Antibody variants against a Vibrio DUF4406 domain-containing protein

An arginine in a surface loop marks this site on the target, a DUF4406 domain-containing protein from Vibrio. The binder is an antibody Fv, and numbering runs sequentially along each chain shown.

Target: MCKTSLTLEDLKQLRKDEGRLTIYISGAMTGHKNFNHSEFFRVEDIIKEAGHIPLNPARNPKGLKYEQYMKLSFSDLFVSNAIVRLSGWMNSKGALAEVFAAHSLGLKIIDER

Starting design: VH: EVQLVESGAEVKKPGSSVKVSCKASGYTFKYHIIHWVRQAPGQGLEWMGGILPIFDVGYYAQKFQGRVTITADESTSTAYMELSSLRSEDTAVYYCARLTLKRGMAMDVWGQGTTVTVSS VL: QSALTQPASVSGSLGQSVTISCTGTSSDVGRPSYVSWYQQHPGKAPNLMIYETTRASGVSNRFSGSKSGNTASLTISGLQAEDEADYYCSSLLSLHLVVFGGGTKLTVL

That arginine, target R59, faces the VL loops, while VH CDR-H2 lies along a target helix bearing L72, S75, D76, F78 and V79. All structures and changes in binding here come from computation, not measurement.

1. What is the expected affinity change for L to F at VH position 101 together with L to M at VL position 97? A decrease, so the starting design remains the working design. The leucines rest against target V79 and P61, respectively. The variant cannot be placed reliably, and neither mutation can be blamed alone.

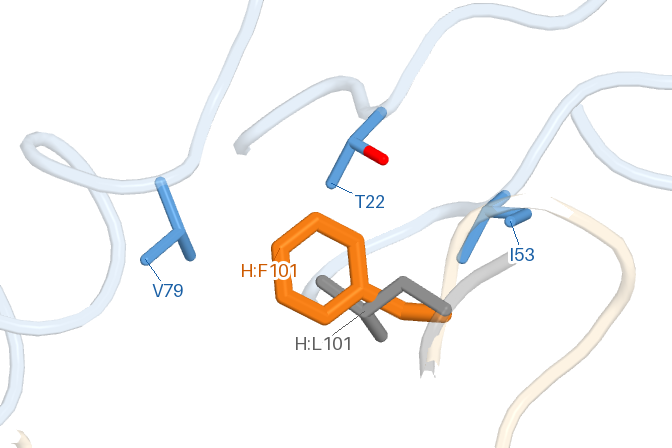
L to F at VH position 101 beside target T22, I53 and V79, with the old side chain gray, the new orange and the target's residues blue. Only one of the repeated predictions is pictured each time, with dashes for its possible hydrogen bonds; the discussion ignores those that don't recur across predictions.

2. Does S to G at VL position 33 weaken or strengthen the grip? It strengthens the predicted grip, and joins the working design. A backbone hydrogen bond to target K48 gives way to glancing contact with K48 and R59, while the backbone of VL P32 gains a bond to R59. Glycine's small size and flexibility may let CDR-L1 settle against the arginine.

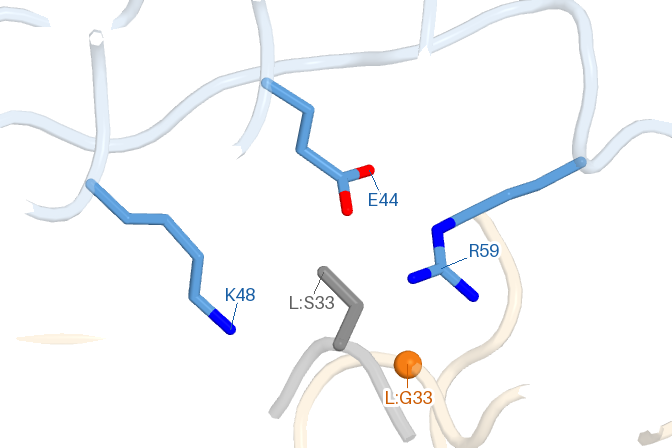
S to G at VL position 33, with target E44, K48 and R59.

3. How does G to Q at VL position 33 affect the bound state? The modelled complex is greatly destabilised. Glycine only brushes target K48 and R59, and with glutamine no dependable pose emerges. This spot seems to have little room for a side chain.

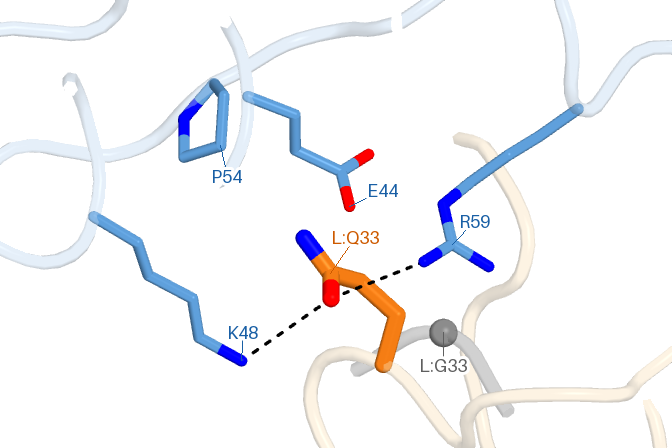
G to Q at VL position 33, with target E44, K48, P54 and R59.

4. After R to W at VL position 31, does the binder attach better? No, it is predicted to attach far less well. Despite lying near the like charge of target R59, the arginine bonds to it through the backbone, leans on F41 and forms a salt bridge with D45. Tryptophan's placement is uncertain, but it cannot supply that charge pairing.

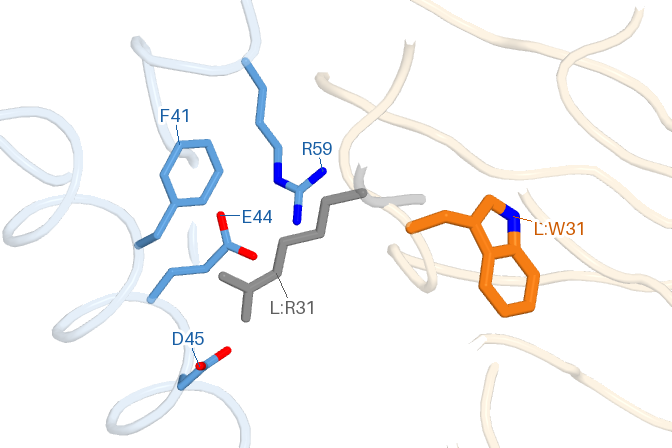
R to W at VL position 31, with target F41, E44, D45 and R59.

5. Does L to Y at VH position 101 make a weaker or stronger partner? Weaker, the prediction says. Both side chains touch target V79, and the backbone of VL L93 gains a bond to R59. However, VL P32 and S94 lose their bonds to target R59 and N60, and VL L97 leaves P61. The larger ring may shift the whole Fv.

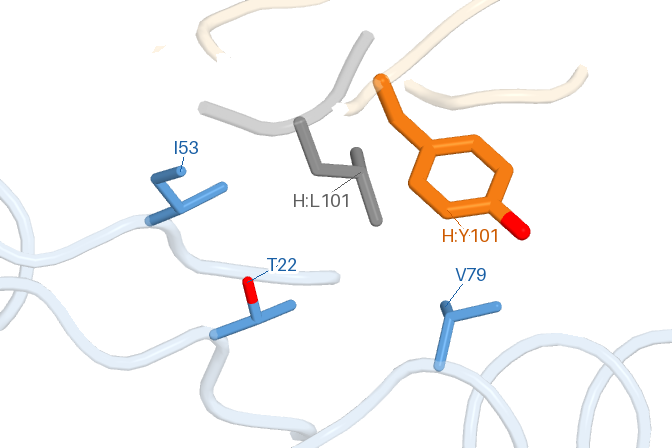
L to Y at VH position 101, with target T22, I53 and V79.

6. Does L to Y at VL position 93 help or harm binding? It helps predicted binding, and is carried forward. Leucine scarcely reaches target R59, whereas tyrosine lies against it and adds a backbone hydrogen bond. Aromatic rings suit arginine's flat, charged end, which may explain the gain. Elsewhere, VH F55 meets target K71, and VL S94 loses its bond to N60.

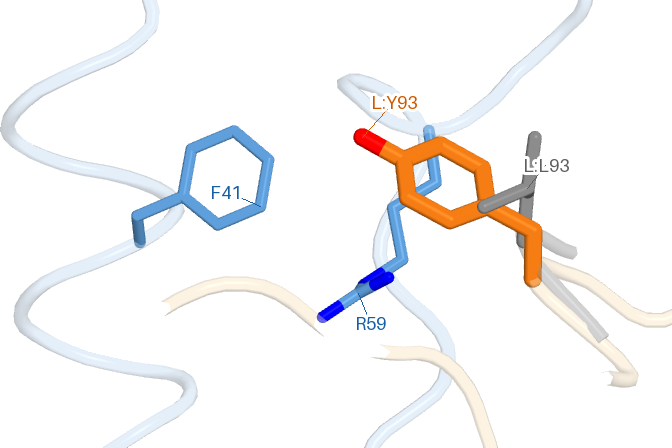
L to Y at VL position 93, with target F41 and R59.

7. What affinity change should we expect from H to Y at VL position 96? A computed decrease. Like histidine, tyrosine touches target L72 and D76 and hydrogen-bonds to D76, and it adds bonds to their backbones. VH Y59 gains a bond to target S75, while VH F55 leaves K71. These contacts do not explain the decline.

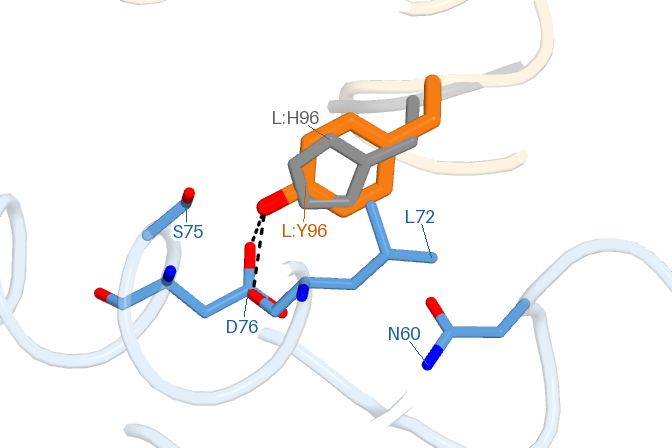
H to Y at VL position 96, with target N60, L72, S75 and D76.

8. Does R to I at VL position 31 loosen or tighten the grip? It loosens the predicted grip sharply, leaving no trustworthy pose. Isoleucine, like tryptophan, cannot pair with target D45, suggesting that a hydrophobic side chain near F41 is not enough.

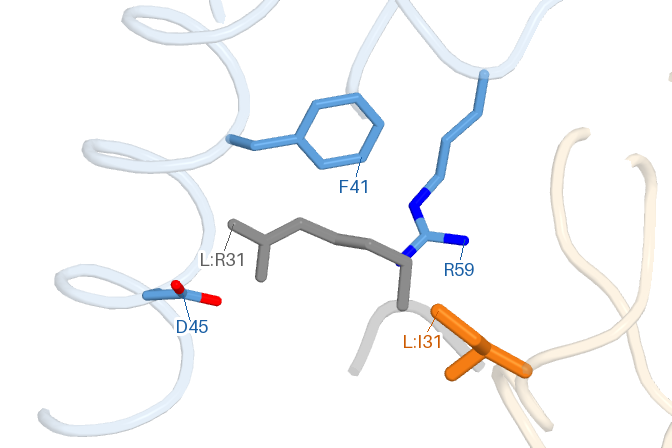
R to I at VL position 31, laid onto the earlier design's pose, with target F41, D45 and R59.

9. What does P to V at VL position 32 do to the bound state? It is predicted to destabilise it. Proline's backbone bond to target R59 dwindles to a faint touch, while VH M105 gains target L55 and VH F55 loses K71. Proline's rigid ring probably helps aim its carbonyl at the arginine.

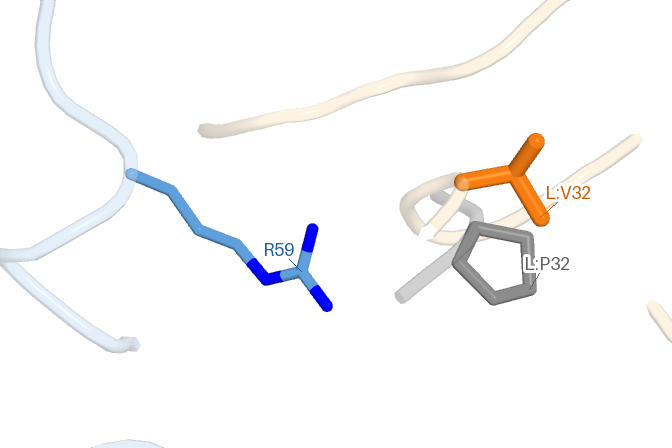
P to V at VL position 32, with target R59.

10. Is attachment better after P to D at VL position 32? No, computed attachment is far poorer, and the pose is unresolved. Aspartate might seem to suit target R59, but it gives up the rigidity that may support the backbone bond, and target E44 could repel it.

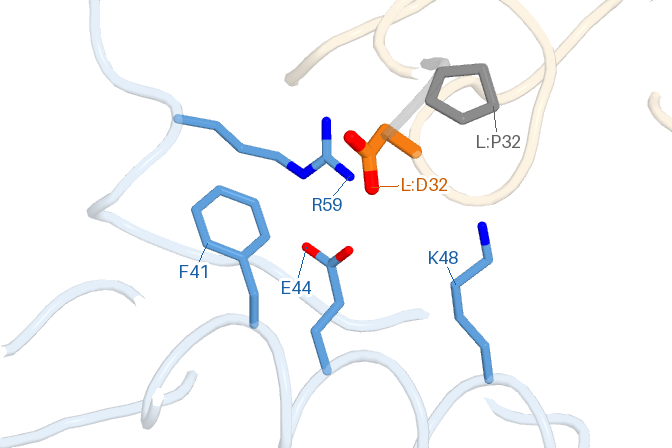
P to D at VL position 32, with target F41, E44, K48 and R59.

11. Is the binder a weaker or stronger partner with L to I at VH position 52? Weaker, as modelled. Leucine covers target S75, F78 and V79, whereas isoleucine sits against L72 and S75, and VL H96 loses its packing against D76. Branching nearer the backbone may fit this helix less well.

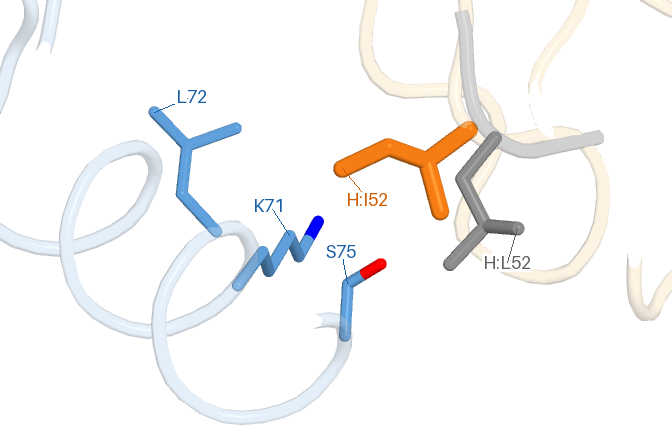
L to I at VH position 52, the old binder laid onto the new pose, with target K71, L72 and S75.

12. Do R to G at VL position 31 and L to W at VL position 95 together help or harm? They harm predicted binding severely. Arginine pairs with target D45 and leucine touches L55, but their replacements cannot be located with confidence. Loss of the salt bridge would fit the earlier trials, though tryptophan's bulk may contribute.

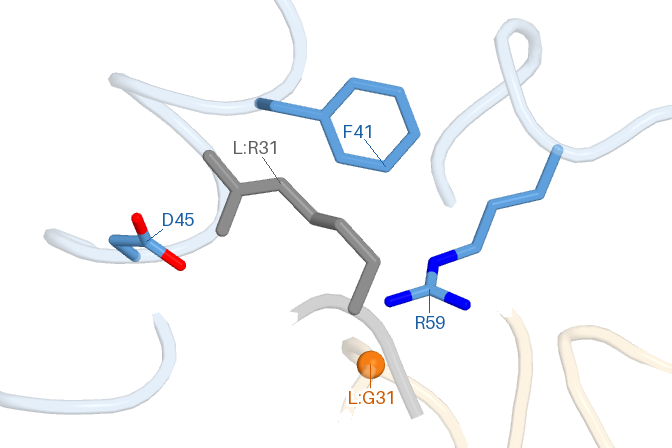
R to G at VL position 31, laid onto the earlier design's pose, with target F41, D45 and R59.

13. How is affinity expected to change with L to P at VL position 95 and H to Y at VL position 96? It is expected to fall steeply. The original pair contacts target L55, L72 and D76, and the variant finds no convincing fit. Since this tyrosine alone costs less, proline may add harm by distorting CDR-L3.

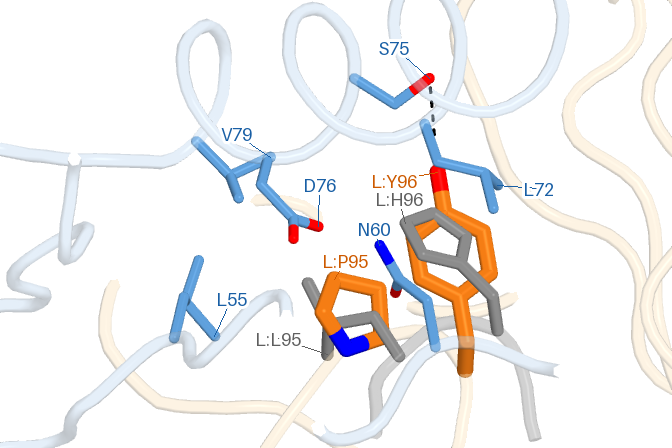
L to P at VL position 95 and H to Y at VL position 96, with target L55, N60, L72, S75, D76 and V79.

14. Do V to T at VH position 57 and L to R at VL position 95 weaken or strengthen the grip? They strengthen the predicted grip, and both enter the working design. Threonine touches target Q68 where valine touches K71. Arginine keeps leucine's contact with target L55, reaches V79, hydrogen-bonds to S75 and forms a salt bridge with D76. Elsewhere, VH Y59 meets target L64, VL S94 regains its bond to N60, VL H96 shifts its packing from D76 to P61, and VH L52 and I54 leave V79 and F78. The new charge pair plausibly helps, but neither mutation is tested alone.

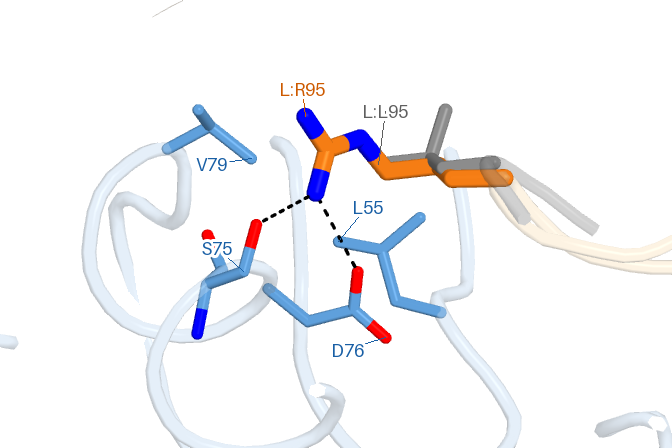
L to R at VL position 95, with target L55, S75, D76 and V79.

The best design overall carries VH T57 and VL G33, Y93 and R95. It is predicted to bind far better than the start, with moderate confidence in its modelled interface.

Final design: VH: EVQLVESGAEVKKPGSSVKVSCKASGYTFKYHIIHWVRQAPGQGLEWMGGILPIFDTGYYAQKFQGRVTITADESTSTAYMELSSLRSEDTAVYYCARLTLKRGMAMDVWGQGTTVTVSS VL: QSALTQPASVSGSLGQSVTISCTGTSSDVGRPGYVSWYQQHPGKAPNLMIYETTRASGVSNRFSGSKSGNTASLTISGLQAEDEADYYCSSLYSRHLVVFGGGTKLTVL

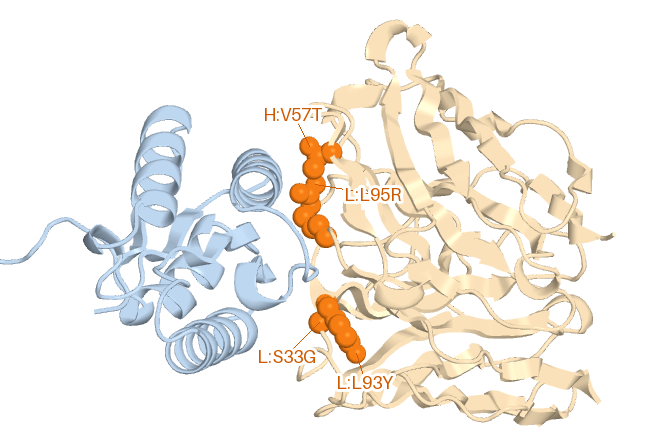
The whole final complex, target pale blue and binder pale orange, with side chains that differ from the start as orange spheres.

What, then, does this target want? Around target R59, the predictions favor tyrosine at VL 93, rigid proline at VL 32 and compact glycine at VL 33. They favor positive charge opposite the target's aspartates: VL R31 at D45 and, on the evidence of a paired mutation, VL R95 at D76. Along the helix, they prefer leucine at VH 52 and a hydrogen-bonding histidine at VL 96.

They argue against removing the charge at VL 31, lengthening VL 33, replacing the proline at VL 32, or putting isoleucine at VH 52 or tyrosine at VL 96 or VH 101.